The target was a bacterial toxin-antitoxin system protein: MNKDFDNWNEDKKRLHDRVSIPFSNTREVWWCSLGINIGVEIDGKNENYERPVLILKVFNKEMLWVVPLTSKPKSNKFYFKILYGEGNESYVILSQSRILSAKRLIRKIDRLPEETFKKIIIKFKNQL

The starting binder was an antibody Fv, numbered sequentially along each chain: VH: DVQLQESGPSLVKPSQTLSLTCSVTGDSIRYYDQSWIRKFPGNRLEYMGFVSYEGDTNYNPSLKSRISITRDTSKNQYYLDLNSVTTEDTATYYCANGVAYYWGQGTLVTVSA VL: DIVLTQSPATLSVTPGNSVSLSCRASQSVDDFLHWYQQKSHESPRLLIKYADTLFSGIPSRFSGSGSGTDFTLSINSVETEDFGMYFCQQYGGSSYTFGGGTKLEIK

In silico complex, binder last:
């Protein structure tokens, strides 16, 4: 299946030129223009190339350390099952963390409870 | 402030397809899982399944040959189709978001000749 | 499928007293368990998510505890509006299942 690299490249240019940068915090779940990526790297979907991400850390207003979410069930040590928003069943993909610009953020959906986030961070650290 | 409202027929004949609509207001359904749950006479609840925010489906195995859950994000609606119904499918049908944080008001569907 | 067994089936209580409702799973569901209340002629209302986390807008007299296979919903100082059906639901397995319910009624 061919990936839509060229249209994503046009959206990437628009995002780069974006002036307004949303405010975001640790533990928040956002829909994010994740784009079209290479091989097994997870992609965003639809016309906005979008996917939910969990913010692990805010380094500054524009630089975010994130992990993507998927609704497809997986049961191994690289995935952590959560509910977020209004009861969405989702899986944090611990093995695909990225640094992203806040210019990619589309919409905040939730902020995970501190207890759930701590469990995720423990599992994330255990990837090393 | 998401609100869910079921609509559809209250009476369906055996062997027909039961078709229900959930109309959602207050937010776009594209960000959330959309589910159907039913309550039988005698207070037994059954989770029928959902369509995920990515468009994938997860159906109760006992229904999987008969059930279809679909959505139309442009109308902010999602749908239940249950094929080949019998009187045992008589129940109150609820649409809900997710595993189920918010529920519609429910609609009673009677399957009778 | 994971079977949830709720006990007792019916619980009679005088308002002001405290009660506990049990939900037991046939296999571990970790903390993936919700509690619901359903009053006559109403839709179910989520009370507790993740076994022990109070849902927004729910009075603090409700609380949940447990993990794995044994779960408890507690109501401290039952009020008259608390009478009705209570259901547990698991979402730890590949299909989601509900318990048979506990009816809370006035003694």
């Amino acid at each position: 299946m061919n990936k839509d690299f060229d249209n994503w490249n046009e959206d990437k240019k628009r995002l780069h030129d974006r002036v307004s940068i949303p405010f975001s915090n640790t533990r928040e779940v956002w829909w994010c223009s994740l784009g079209i990526n290479i091989g097994v790297e997870i992609d965003g979907k639809n016309e906005n190339y979008e996917r939910p991400v969990l913010i692990l850390k805010v380094f500054n207003k524009e630089m975010l350390w994130v992990v993507p979410l998927t609704s497809k069930p997986k049961s191994n040590k690289f995935y952590f099952k959560i509910l977020y928003g209004e009861g969405n069943e989702s899986y944090v993909i611990l093995s695909q963390s990225r640094i992203l610009s806040a210019k990619r953020l589309i919409r905040k959906i939730d902020r995970l409870p501190e207890e759930t986030f701590k469990k995720i961070i423990i599992k994330f650290k255990n990837q090393l | 402030d998401v609100q869910l409202q079921e609509s559809g027929p209250s009476l369906v004949k055996p062997s027909q397809t039961l078709s229900l609509t959930c109309s959602v207001t207050g937010d776009s359904i594209r960000y959330y899982d959309q589910s159907w749950i039913r309550k039988f006479p005698g207070n037994r609840l059954e989770y029928m399944g959902f369509v995920s925010y990515e468009g994938d489906t997860n159906y109760n195995p006992s229904l999987k040959s008969r059930i279809s859950i679909t959505r139309d994000t442009s109308k902010n609606q999602y749908y239940l189709d249950l094929n080949s119904v019998t009187t045992e499918d008589t129940a109150t049908y609820y649409c809900a978001n997710g595993v189920a944080y918010y529920w519609g008001q429910g609609t009673l569907v009677t399957v009778s000749a | 499928d994971i079977v949830l067994t709720q006990s007792p089936a019916t619980l009679s209580v005088t308002p002001g007293n405290s009660v506990s409702l049990s939900c037991r799973a046939s296999q571990s569901v970790d903390d993936f368990l919700h509690w619901y209340q359903q009053k006559s002629h109403e839709s179910p209302r989520l009370l507790i998510k993740y076994a022990d986390t109070l849902f927004s807008g729910i009075p603090s007299r409700f609380s949940g505890s447990g993990s794995g296979t044994d779960f408890t919903l507690s109501i401290n100082s039952v009020e008259t509006e608390d009478f009705g059906m209570y259901f547990c639901q698991q979402y730890g397995g590949s299909s989601y299942t509900f318990g048979g319910g506990t009816k809370l009624e006035i003694k």

The site centred on target residues K81 to S90, a stretch of strand and loop with hydrophobic L83 and acidic E86 and E89. Around it lay target W31, K45 to P52, L69 to K72, R107 and I109. Every structure and outcome described here was computed, not measured. Each variant was built on and compared with the template, the best design up to that point.

The first variant combined heavy-chain Y102I with light-chain Y96V. Y102 had rested against target E86, and Y96 had hydrogen-bonded to target E89. The pair was predicted to bind worse than the template. I102 only grazed E86 and V96 made no steady contact. Aliphatic side chains offer little to carboxylates, though neither mutation could be blamed individually.

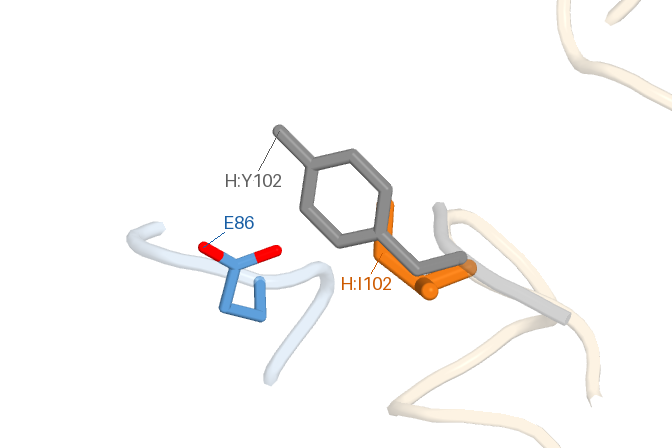
Heavy-chain Y102I near target E86, with the old side chain in gray, the new in orange and the target in blue. Throughout, dashed lines are the polar contacts of just the one model drawn; the description keeps to bonds found in a majority of the models.

Heavy-chain Y102R alone replaced the same ring beside target E86. It scored level with the template. Arginine kept the contact and added a salt bridge, which perhaps gained little over interactions with water.

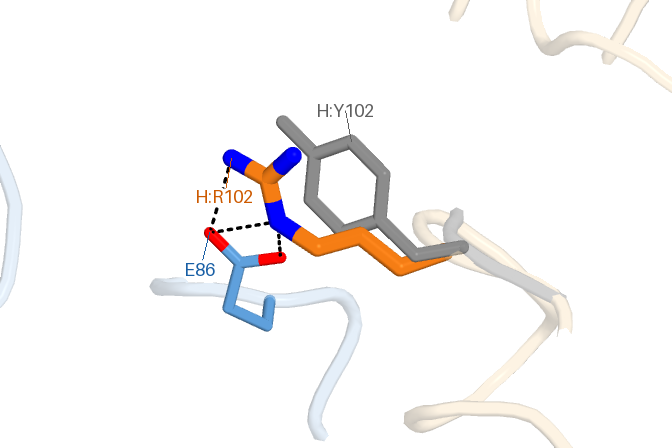
Heavy-chain Y102R beside target E86.

Light-chain Y96K put a positive charge in place of the hydrogen bond to target E89. Predicted binding was essentially unchanged. Lysine formed a salt bridge with E89 but also approached target K81, so attraction and repulsion may have cancelled.

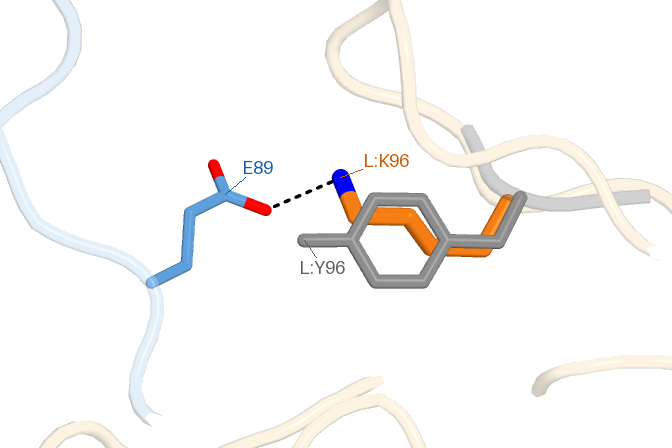
Light-chain Y96K with target E89.

Heavy-chain D33N changed a residue that lay against target N88 and hydrogen-bonded to it and to the backbone of target E89. The variant was predicted to bind more tightly and became the template. N33 kept the N88 contacts, though not the E89 bond. Heavy-chain Y31 gained a backbone hydrogen bond to target Y84, and heavy-chain Y32 settled against target N88 and I109. A neutral amide probably suited this acidic stretch better than another carboxylate.

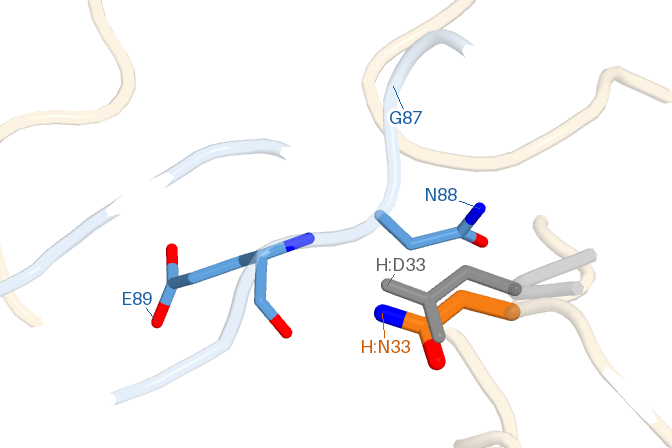
Heavy-chain D33N among target G87, N88 and E89.

Light-chain Y50F removed the hydroxyl from a ring that touched target L83 and hydrogen-bonded to its backbone. It scored about the same as the template. Phenylalanine retained the packing, suggesting that the hydrogen bond was dispensable.

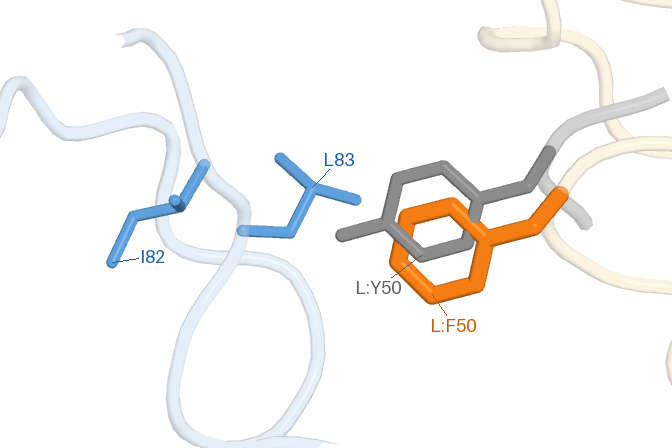
Light-chain Y50F with target I82 and L83.

Light-chain G92Y added a ring where glycine had only brushed target K81. The model found it about as likely to bind as the template. Y92 made a backbone hydrogen bond to K81, but its ring found no steady partner, which may explain the lack of gain.

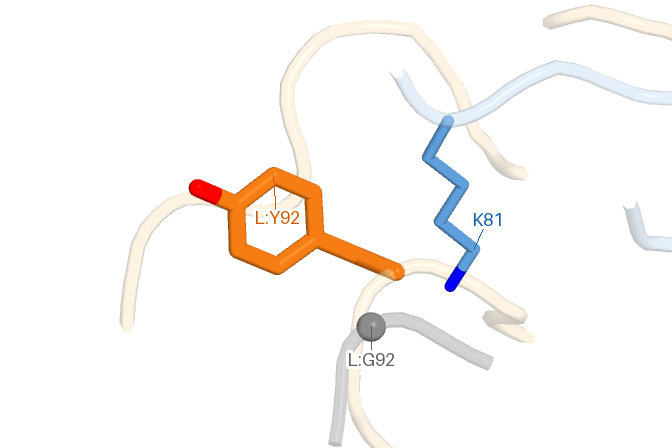
Light-chain G92Y near target K81.

Heavy-chain V99L lengthened a side chain that sat against target L83 and G87, at a position sharing a backbone hydrogen bond with G87. This was expected to reduce affinity. Leucine kept that bond and the L83 contact but lost the packing against G87, and heavy-chain Y31, Y32 and Y53 each lost a contact. The more compact valine apparently fitted this loop better.

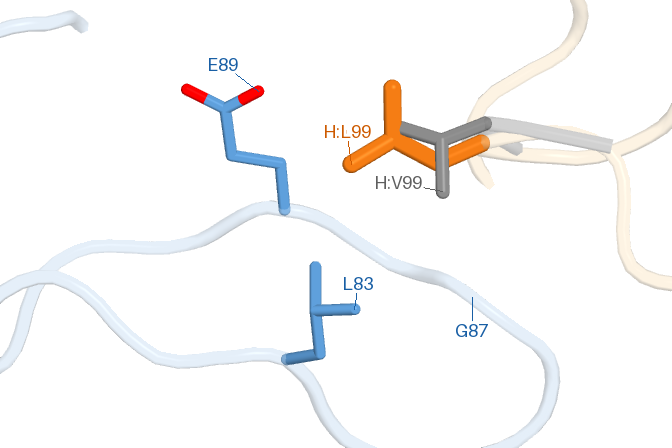
Heavy-chain V99L among target L83, G87 and E89.

Heavy-chain D27V replaced the salt-bridge partner of target R107. The variant scored below the template. Valine had no steady contact, and heavy-chain Y31 and Y32 both lost touch with target I109. The charge pair probably helped hold this binder loop in place.

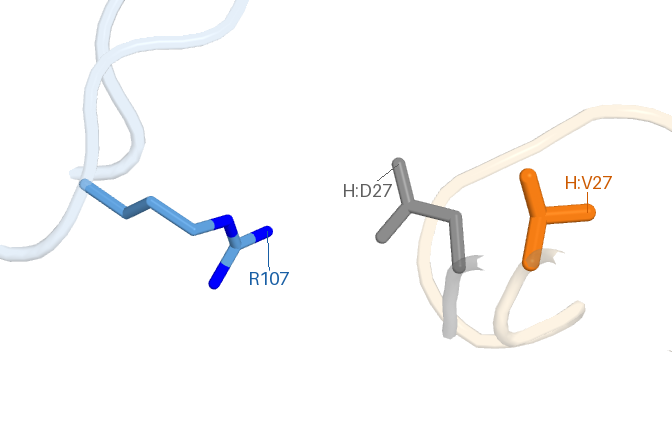
Heavy-chain D27V near target R107.

Light-chain F32W enlarged a ring that lay against target K81. Binding was predicted to be better, and the mutation was carried forward. Tryptophan spanned target K81, I82 and L83, while light-chain Y50 lost its hydrogen bond to the L83 backbone. The broader ring plausibly buried more of this strand's nonpolar surface.

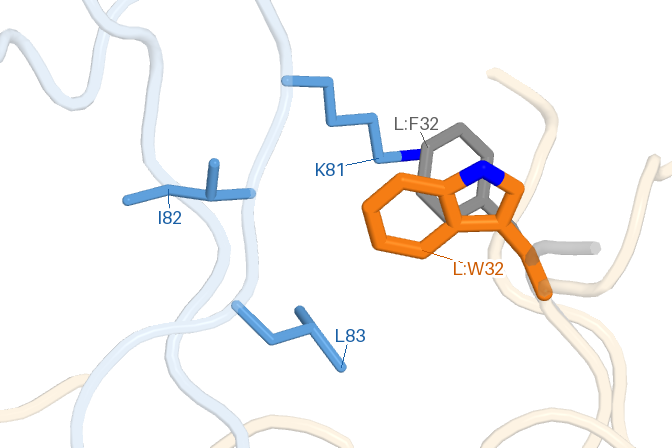
Light-chain F32W with target K81, I82 and L83.

Heavy-chain G98H introduced a side chain where glycine had just skimmed target G87 and N88. It was predicted to bind far more weakly. Histidine touched target E89 and hydrogen-bonded to its backbone, but heavy-chain Y31 and Y53 lost their contacts with target Y84, and Y53 its bond to target T70. The added bulk probably disturbed how the neighbouring loops sat.

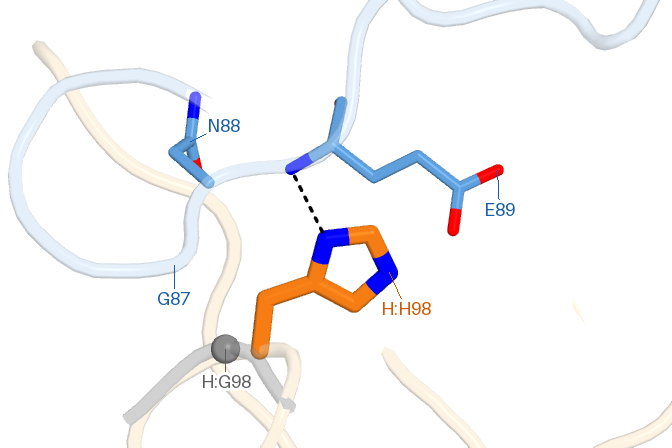
Heavy-chain G98H among target G87, N88 and E89.

Heavy-chain Y32W/G98D changed that same glycine along with a tyrosine that contacted target N88 and I109. By the model, this variant was less likely to bind. W32 additionally reached target Y84 and G85, and D98 met target N88 and bonded to the backbone of target E89. Crowding or extra negative charge at position 98 could have outweighed these gains, but the two mutations were not separated.

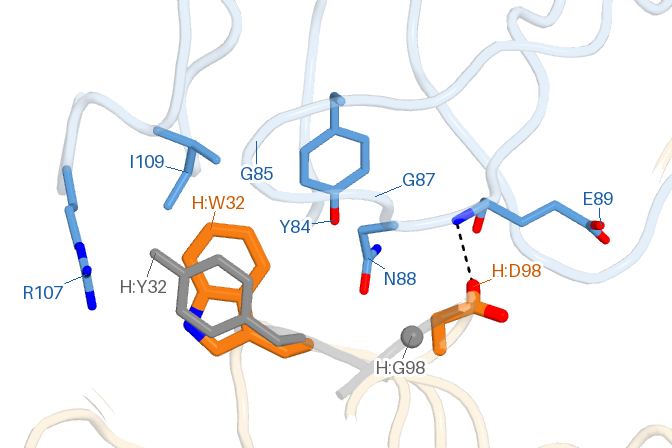
Heavy-chain Y32W/G98D with target Y84, G85, G87, N88, E89, R107 and I109.

Light-chain Y50F/Y91V altered two tyrosines that both touched target L83, with Y91 also making a backbone hydrogen bond to target K81. The pair was expected to enhance affinity and became the template. F50 stayed against L83. V91 gave up that contact but kept its K81 bond, and light-chain G92 gained one too. The smaller residue may have let the loop approach K81 more closely. Y50F had been neutral before, which pointed toward Y91V, although that test predated light-chain W32 and Y91V was never tried alone.

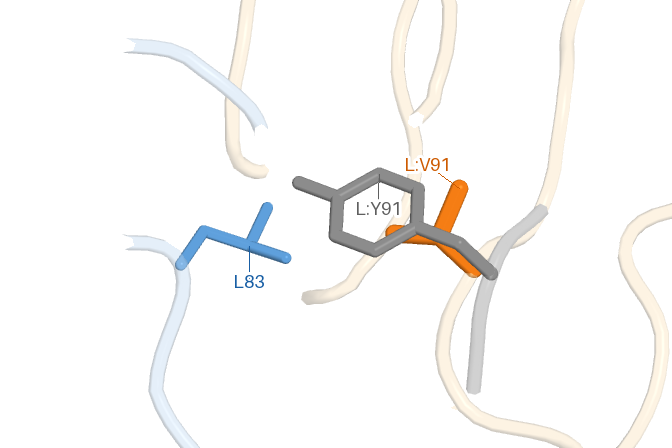
Light-chain Y91V near target L83.

Light-chain Y96N shortened the side chain that hydrogen-bonded to target E89. The score hardly moved. Asparagine scarcely reached E89 and light-chain G92 lost its bond to target K81, while heavy-chain V99 picked up an E89 contact. The tyrosine's hydrogen bond thus seemed to matter little.

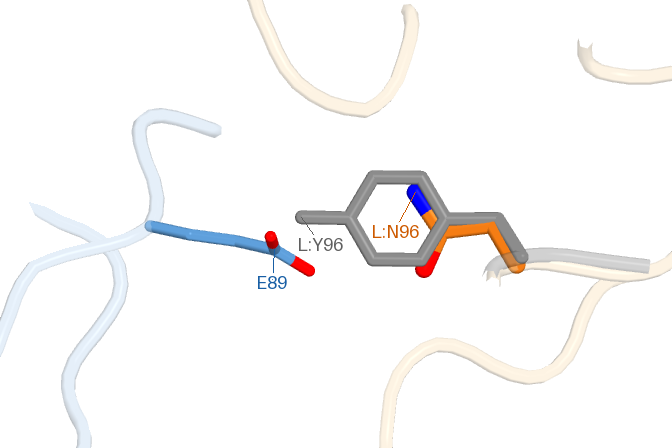
Light-chain Y96N near target E89.

Heavy-chain R30N replaced an arginine that formed salt bridges with target E47 and E50. The variant scored far below the template. Asparagine made only glancing contact with target W31, and heavy-chain Y31 and Y32 lost contacts as well. The long, positive side chain had probably anchored this loop to the acidic patch.

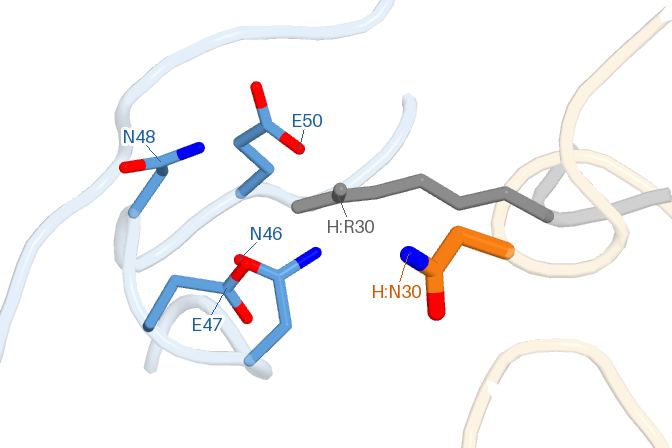
Heavy-chain R30N with target N46, E47, N48 and E50.

Heavy-chain E54D/V99L paired the leucine substitution beside target L83 and G87 with a shorter acid at position 54. E54 had formed salt bridges with target K45 and R51 and hydrogen bonds with target T70 and S71. The combination was predicted to bind much worse. D54 kept the salt bridges and S71 bonds but lost T70, and L99 again lost its packing against G87. The drop exceeded that of V99L on an earlier template, hinting that glutamate's reach mattered without proving it.

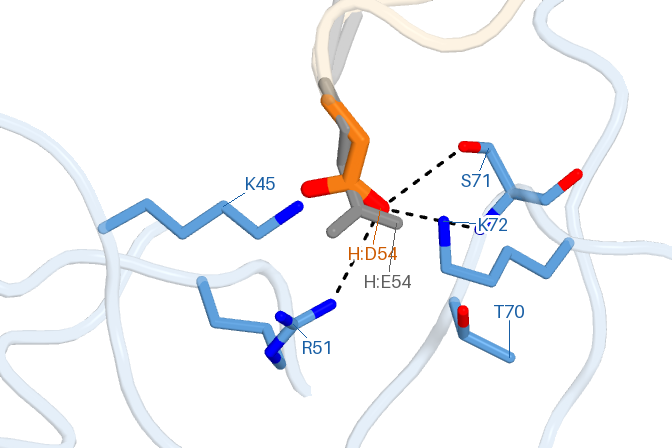
Heavy-chain E54D among target K45, R51, T70, S71 and K72.

Light-chain Y96H offered a different ring in place of the tyrosine bonded to target E89. No real change in affinity was predicted. Histidine preserved the hydrogen bond, consistent with a position tolerant of varied polar side chains.

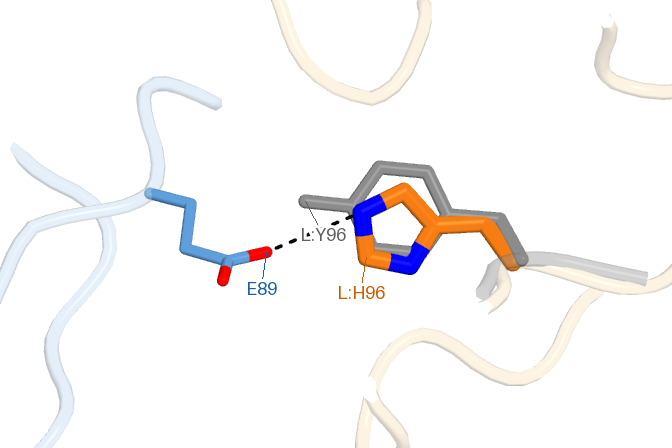
Light-chain Y96H with target E89.

Heavy-chain R30E came together with light-chain V91W. R30 had paired with target E47 and E50, and V91 had bonded to target K81 through its backbone. The variant was predicted to bind more weakly. E30 placed a like charge near E50. W91 kept the backbone bond and lay against target K81 and L83, but light-chain W32 lost target I82 and L83. Both repulsion and competition between the tryptophans may have contributed. The contacts did not explain why the drop was smaller than with R30N.

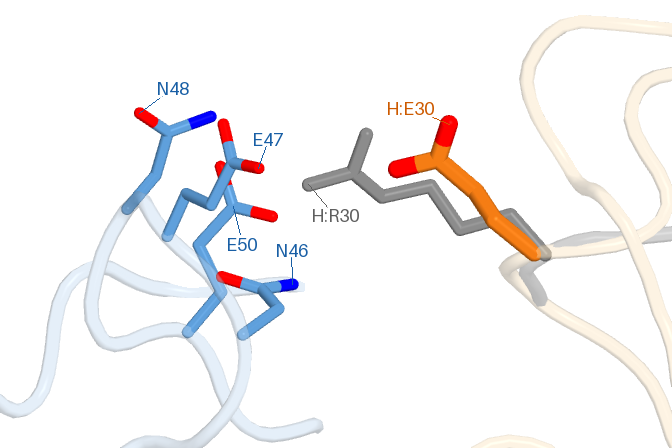
Heavy-chain R30E with target N46, E47, N48 and E50.

The best design carried heavy-chain D33N and light-chain F32W/Y50F/Y91V. It scored far above the starting design, with a confidently predicted interface: VH: DVQLQESGPSLVKPSQTLSLTCSVTGDSIRYYNQSWIRKFPGNRLEYMGFVSYEGDTNYNPSLKSRISITRDTSKNQYYLDLNSVTTEDTATYYCANGVAYYWGQGTLVTVSA VL: DIVLTQSPATLSVTPGNSVSLSCRASQSVDDWLHWYQQKSHESPRLLIKFADTLFSGIPSRFSGSGSGTDFTLSINSVETEDFGMYFCQQVGGSSYTFGGGTKLEIK

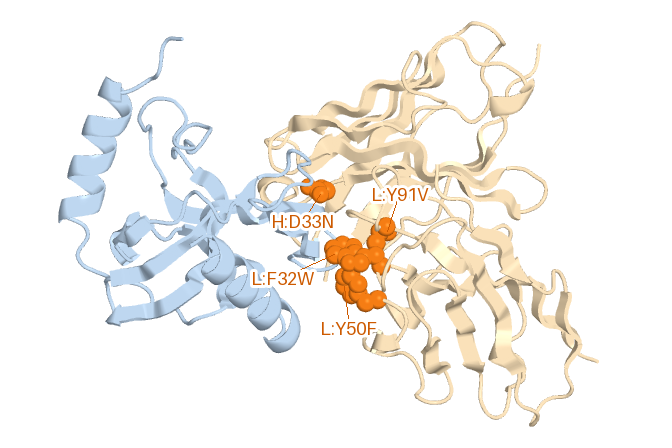
The final complex, with the target in pale blue, the binder in pale orange and the changed side chains as orange spheres.

The predictions favored matched charges around the site: heavy-chain R30 for target E47 and E50, heavy-chain D27 for target R107 and, less certainly, the full reach of heavy-chain E54 toward target K45, R51 and T70. Heavy-chain Y31 and Y53 supplied broad aromatic contact around target W31 and Y84, but were never varied. Along target G87 to E89, the model preferred neutral N33, glycine at 98 and compact V99 in the heavy chain. Over target K81 to L83, it preferred a large ring at light-chain 32, apparently with a small neighbour at 91 and with phenylalanine sufficient at 50.

Light-chain 96 accepted several polar residues and heavy-chain 102 accepted arginine, all without predicted gain. The changes to avoid, by these predictions, were removing the charges at heavy-chain 27 or 30, enlarging heavy-chain 98 or 99, and making heavy-chain 102 and light-chain 96 both aliphatic.